# Substitutions in a nanobody designed against acylphosphatase

The target was acylphosphatase (acyP) from *Lacticaseibacillus paracasei*.

Target sequence: MVKLAKQIVVRGRVQGVGFRWATKMIADNLDISGTIENRSDGSVFIQAAGEPLNLAKFVAKVKAGPNPYANVSTYEEQPLEDVPNFRGFQVTG

Starting nanobody, numbered sequentially: QVQLVESGGGVVQPGRSLRLSCAASGFTFSRDDMGWYRQAPGKQRELVASISDSGGYTYYADSVKGRFTISRDNSKNTMYLQMNSLKPEDTAVYYCAKDVYTEENAYMDVWGQGTQVTVSS

Here is the predicted structure of the unmutated complex.
């Protein structure tokens, strides 16, 4: 019932390696809603919301790299105080 | 319907070059990472190179670094693979792919006939 939400910025080998769609598969399996997009500076920006335990699992998988080609060298997060009404987990850019 | 059509293969001598093209339709090409795969006889399909949606970030398998260059033209919905200094080990059928697949997704995507590259003297 309780949902938490975070915004996340990751850097490293995170663009051009299938990061966003691999992350969406993880999010869908964990009932995480939100968005993911590539930024022009080479980072990937994520908004993620879900049940606290599942959100923690999602974060751990993102940090570890969601597929063998990705490498996350920098991970930053901030809480989202107002949880948006996301429609599933969407690749937006 | 997603369609990916590879072209540009051929038979060449070692040390020569080929340029492969992948024409894409049925999806918003500019939103997806794209990849080139190859499959040599008796081997599994392997990722050769991939490129981000904008074209700004690339990945190469170690076996092709410095010899192959992936690129894309989002205005033409086309991805390319420039293959220089070709070796007999590069002999394979080359496939383009929408995104960088995991094994459970690869057989469900549209794999065209691919384009044959044969490098022999």
């Amino acid at each position: 019932m309780v949902k938490l939400a975070k915004q996340i910025v990751v850097r490293g080998r995170v663009q051009g390696v299938g990061f966003r769609w691999a992350t969406k598969m993880i999010a869908d399996n964990l009932d995480i809603s939100g968005t993911i997009e590539n930024r022009s500076d080479g980072s990937v920006f994520i908004q993620a919301a879900g049940e606290p335990l599942n959100l923690a699992k999602f974060v751990a998988k993102v940090k570890a790299g969601p597929n063998p080609y990705a490498n996350v060298s920098t991970y930053e997060e901030q809480p989202l105080e107002d949880v948006p009404n996301f429609r599933g987990f969407q690749v937006t850019g | 319907q997603v369609q990916l059509v590879e072209s540009g293969g051929g038979v060449v001598q070692p040390g020569r070059s080929l340029r492969l093209s992948c024409a894409a339709s049925g999806f918003t090409f500019s939103r997806d990472d794209m990849g080139w795969y190859r499959q040599a006889p008796g081997k599994q399909r392997e990722l050769v190179a991939s490129i981000s949606d904008s074209g700004g970030y690339t990945y190469y398998a170690d076996s092709v670094k410095g010899r192959f260059t992936i690129s894309r033209d989002n205005s033409k919905n086309t991805m390319y693979l420039q293959m220089n200094s070709l070796k007999p080990e590069d002999t394979a059928v080359y496939y383009c792919a929408k995104d960088v697949y995991t094994e459970e997704n690869a057989y469900m995507d549209v794999w065209g006939q691919g384009t044959q590259v044969t490098v022999s003297s």

All structures and outcomes were computed predictions, not experimental measurements.

## Round 1: p.Asp32Val

The CDR1 substitution p.Asp32Val was predicted to leave the nanobody binding about as tightly, so the starting design remained the template. Asp32 had hydrogen-bonded to target Trp21, whereas valine made no persistent contact. That bond appeared dispensable, although hydrogen bonds gained elsewhere may have offset its loss.

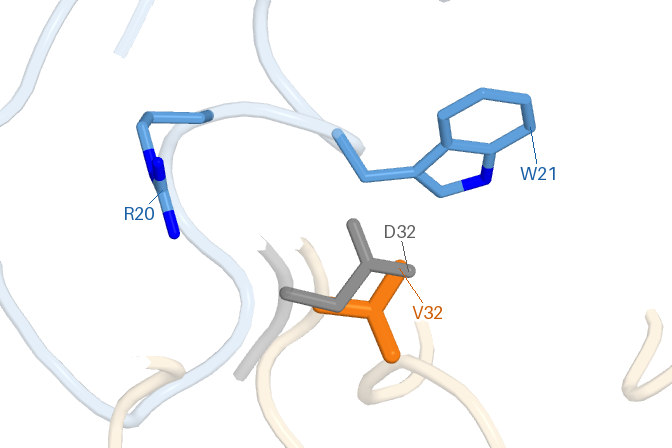
Binder p.Asp32Val (old side chain gray, new orange) with target Arg20 and Trp21 (blue). Each close-up shows one of several predicted models, with close polar atoms joined by dashes; the discussion ignores those that don't recur across predictions.

## Round 2: p.Asp32Tyr/p.Ala106Gly

The p.Asp32Tyr/p.Ala106Gly variant bound better in the prediction and became the template. Tyr32 lay against target Trp21, replacing a hydrogen bond with aromatic packing suited to the broad indole ring. Binder position 106, in CDR3, made no lasting contact as either residue, but nearby Tyr101 gained packing against target Asn67, Pro68 and Tyr69. Glycine may have let the loop settle differently, though neither substitution was tested alone.

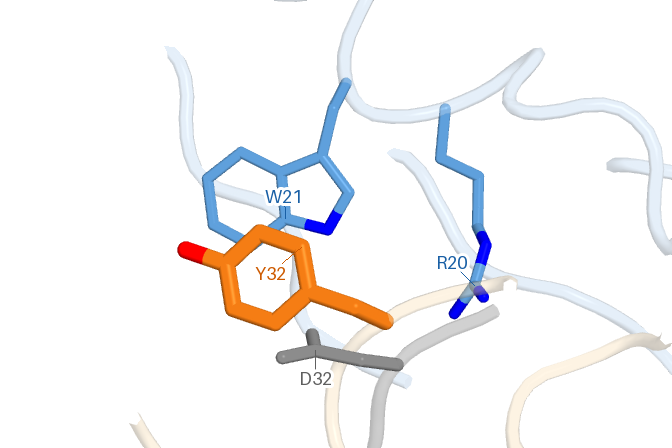
Binder p.Asp32Tyr with target Arg20 and Trp21.

## Round 3: p.Val100Ile/p.Glu103Gln

In CDR3, p.Val100Ile/p.Glu103Gln weakened predicted affinity and was not retained. Ile100 kept valine's contacts with target Val17 and Gly18 and added Tyr69, while neither Glu103 nor Gln103 engaged the target steadily. Binder Asp33 and Tyr57 lost hydrogen bonds to the backbones of target Val17 and Gly42, respectively, which may have outweighed the added packing.

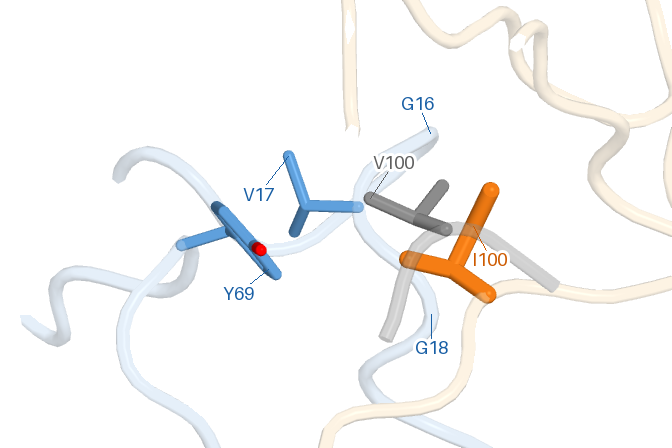
Binder p.Val100Ile with target Gly16, Val17, Gly18 and Tyr69.

## Round 4: p.Ser50Ala/p.Gly106Ala

With p.Ser50Ala/p.Gly106Ala, the nanobody was expected to bind far less tightly, and the template stood. No reliable binding orientation emerged. Alanine removed the hydroxyl through which Ser50, in CDR2, had bonded to the backbone of target Gly16. Because the starting design had tolerated Ala106, this loss was the likelier cause, but it was not isolated.

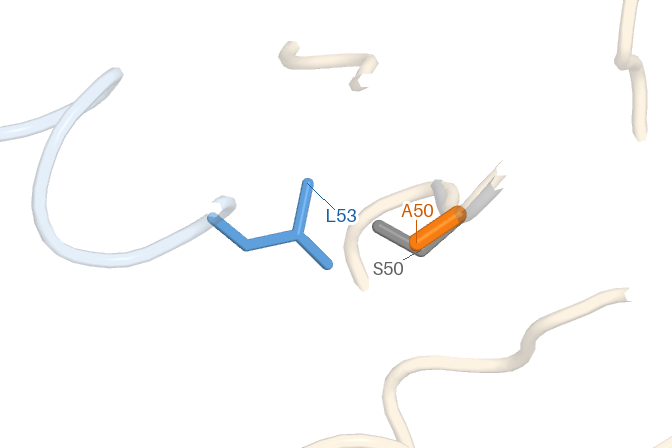
Binder p.Ser50Ala with target Leu53, the template superposed on the variant.

## Round 5: p.Asp33Asn

The p.Asp33Asn variant was modelled as a far worse binder and was set aside. In CDR1, Asp33 had accepted hydrogen bonds from the backbone of target Val17 and Gly18 and formed a salt bridge with target Arg20. The variant could not be placed with confidence. Asparagine is similar in size but neutral, suggesting that this site of backbone amides and arginine required a negative charge.

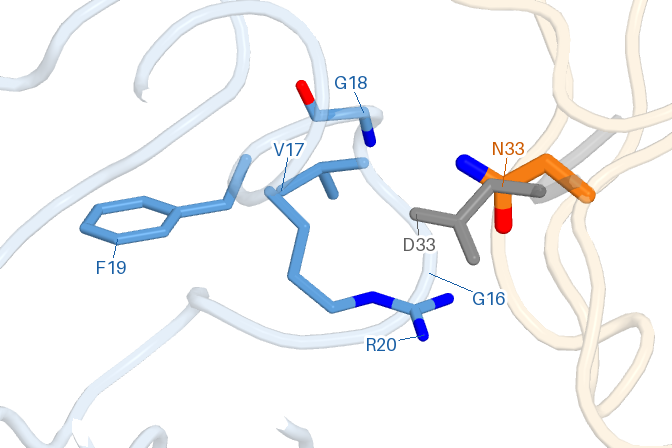
Binder p.Asp33Asn with target Gly16 through Arg20.

## Round 6: p.Arg31Glu/p.Asp99Thr

The pair p.Arg31Glu/p.Asp99Thr sharply weakened computed affinity and was dropped. Both original residues had contacted target Trp21, Arg31 in CDR1 through a backbone hydrogen bond and Asp99 in CDR3 through packing. The new complex was too uncertain to interpret, so the charge reversal at 31 could not be separated from the charge removal at 99.

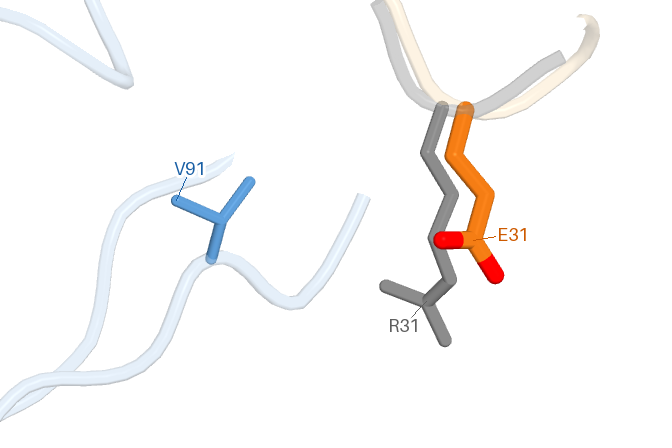
Binder p.Arg31Glu with target Val91.

## Round 7: p.Glu103Ser

By prediction, p.Glu103Ser left binding about as tight, and the template was unchanged. Glu103 had lacked a stable partner, and serine only grazed target Ala22, Met25 and Pro66. Neither polar side chain appeared to contribute much.

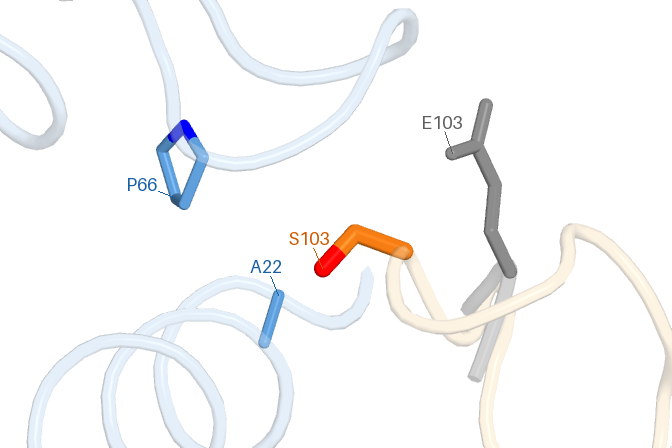
Binder p.Glu103Ser with target Ala22 and Pro66.

## Round 8: p.Glu103Pro/p.Asn105Pro

The p.Glu103Pro/p.Asn105Pro variant was computed to bind better and became the template. Pro103 packed against target Asn67, where glutamate had made no steady contact. Binder position 105 exchanged packing against target Met25 for a backbone hydrogen bond to target Asn29. Proline restricts backbone rotation, so the pair may have held CDR3 in a complementary shape, although their separate contributions were unresolved.

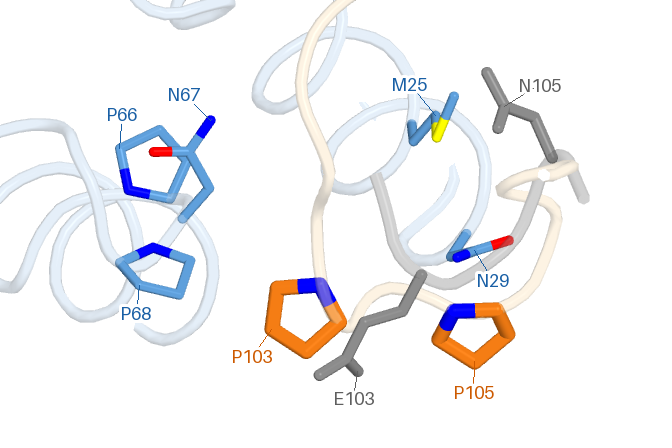
Binder p.Glu103Pro/p.Asn105Pro with target Met25, Asn29 and Pro66 through Pro68.

## Round 9: p.Val100Ile

Introduced alone, p.Val100Ile lowered predicted affinity and was not kept. Like valine, isoleucine contacted target Val17, Gly18 and Tyr69. However, binder Tyr101 lost its packing against target Tyr69, as did binder Pro103 against target Asn67. Extra bulk on a β-branched side chain may have displaced the adjoining loop.

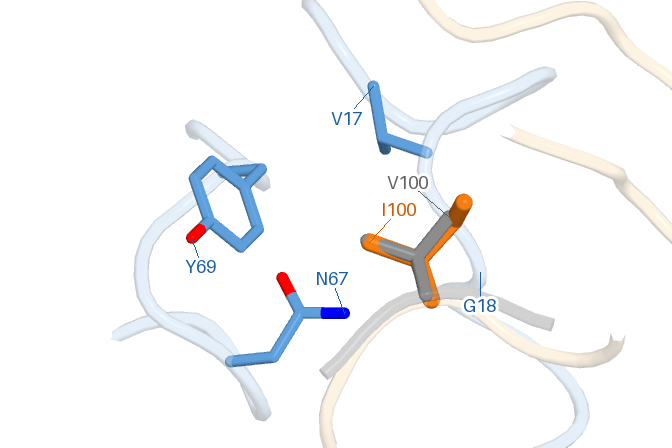
Binder p.Val100Ile with target Val17, Gly18, Asn67 and Tyr69.

## Round 10: p.Thr102Trp

The CDR3 substitution p.Thr102Trp was predicted to loosen binding slightly, and threonine was retained. Tryptophan preserved packing against target Ala22 and Met25 and reached Asn67 and Pro68, but gave up threonine's hydrogen bond to the backbone of target Pro66. Binder Arg31 also lost contact with target Trp21. The larger surface apparently fell just short of compensating.

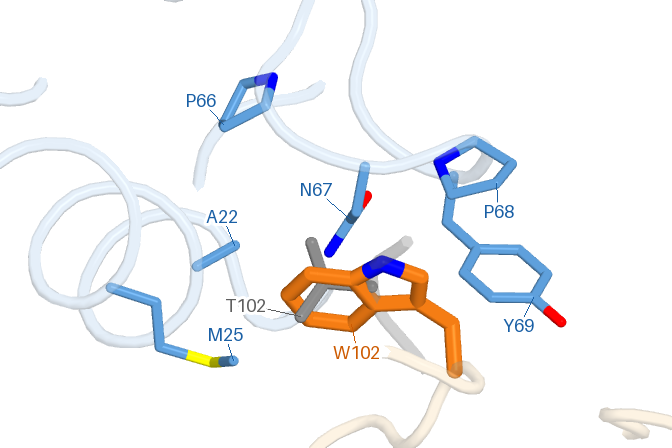
Binder p.Thr102Trp with target Ala22, Met25 and Pro66 through Tyr69.

## Round 11: p.Ser52Leu

The p.Ser52Leu variant bound far worse in the model and was discarded. Ser52, in CDR2, had only brushed target Gly16, yet leucine yielded no dependable complex. That light contact did not explain the effect, though there may have been too little room for a bulky nonpolar group.

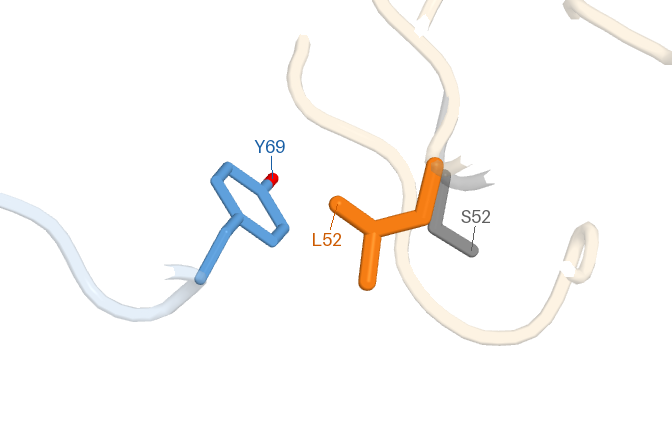
Binder p.Ser52Leu with target Tyr69, the template superposed on the variant.

## Round 12: p.Val100Leu

The substitution p.Val100Leu improved predicted affinity and entered the template. Leucine touched the same target residues as valine (Val17, Gly18 and Tyr69), while binder framework residue Tyr37 gained packing and a hydrogen bond with target Tyr69. Since isoleucine, of equal size, had fared worse, shape probably mattered: leucine branches one carbon farther from the backbone.

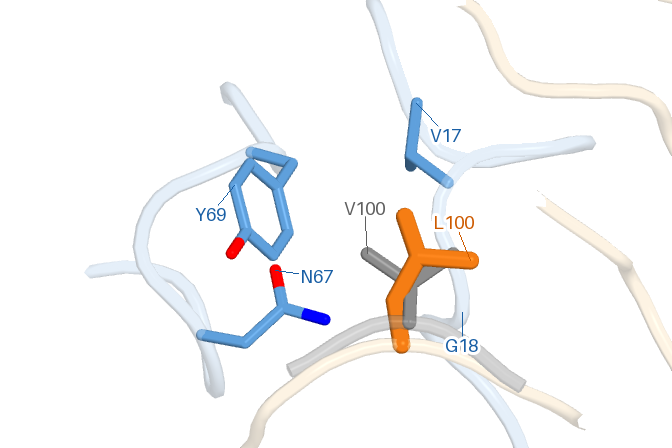
Binder p.Val100Leu with target Val17, Gly18, Asn67 and Tyr69.

## Round 13: p.Tyr32Val/p.Glu104Val

With p.Tyr32Val/p.Glu104Val, binding was expected to be far less tight, and neither change was kept. Val32 lost tyrosine's packing against target Trp21. In CDR3, Glu104 had rested against target Met25 and Ile26, hydrogen-bonded to Asn29 and formed a salt bridge with Lys61. The short, uncharged Val104 retained only the Met25 contact. Losses at either position could have contributed.

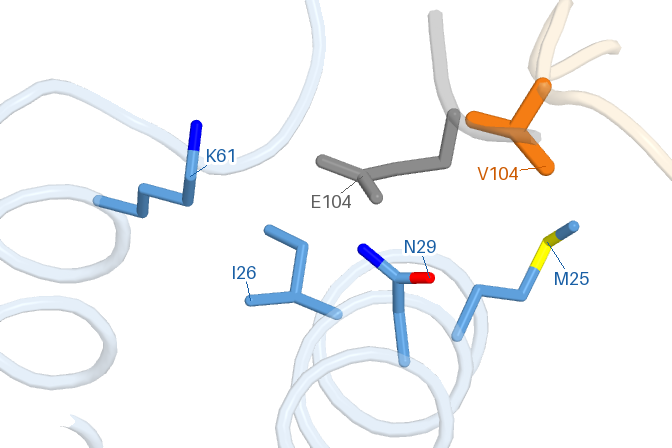
Binder p.Glu104Val with target Met25, Ile26, Asn29 and Lys61.

## Round 14: p.Asp33His/p.Tyr101Ile

The pair p.Asp33His/p.Tyr101Ile greatly reduced computed affinity and was rejected. No trustworthy arrangement of the complex was obtained. Histidine lacked the carboxylate that had paired with target Arg20, and isoleucine lacked the ring that had met target Pro68 and Tyr69. Round 5 suggested that losing Asp33 could suffice, leaving the effect at 101 unknown.

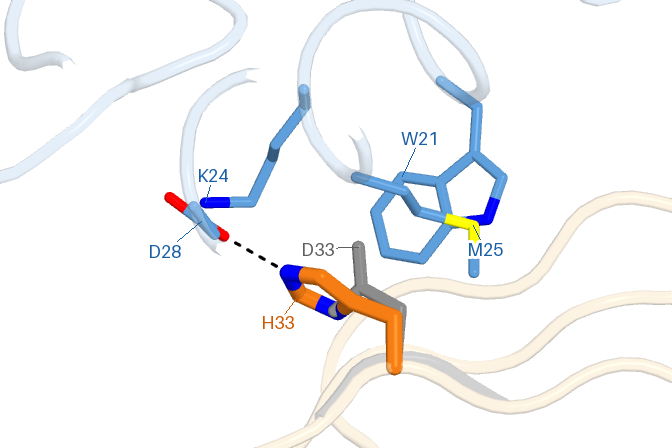
Binder p.Asp33His with target Trp21, Lys24, Met25 and Asp28, the template superposed on the variant.

## Final design and interface preferences

The round 12 variant ranked highest, with far better predicted binding than the start. It carried p.Asp32Tyr/p.Val100Leu/p.Glu103Pro/p.Asn105Pro/p.Ala106Gly.

Final sequence: QVQLVESGGGVVQPGRSLRLSCAASGFTFSRYDMGWYRQAPGKQRELVASISDSGGYTYYADSVKGRFTISRDNSKNTMYLQMNSLKPEDTAVYYCAKDLYTPEPGYMDVWGQGTQVTVSS

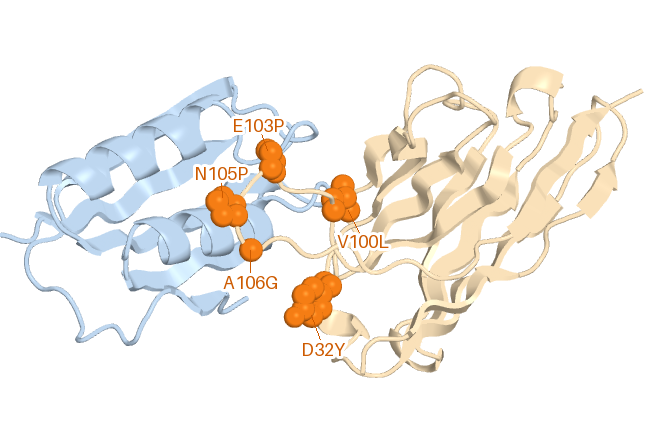
The final complex, with the target pale blue, the binder pale orange and side chains differing from the start as orange spheres.

The predictions favored a polar anchor at target Gly16 to Arg20: aspartate at binder position 33, accompanied by Asp53 and small serines at 50 and 52. Against target Val17, Gly18 and Tyr69, binder position 100 preferred leucine to valine, and valine to isoleucine. Paired substitutions gave less direct support for an aromatic residue at 32 against target Trp21, glutamate at 104 near target Asn29 and Lys61, and a CDR3 containing Pro103, Pro105 and Gly106.

The predictions disfavored neutralizing binder Asp33, placing leucine at 52 and, slightly, placing tryptophan at 102. Pairs that replaced binder Ser50, Tyr101, or Arg31 and Asp99 together also fared far worse. Added packing appeared most useful when the existing polar anchors were preserved.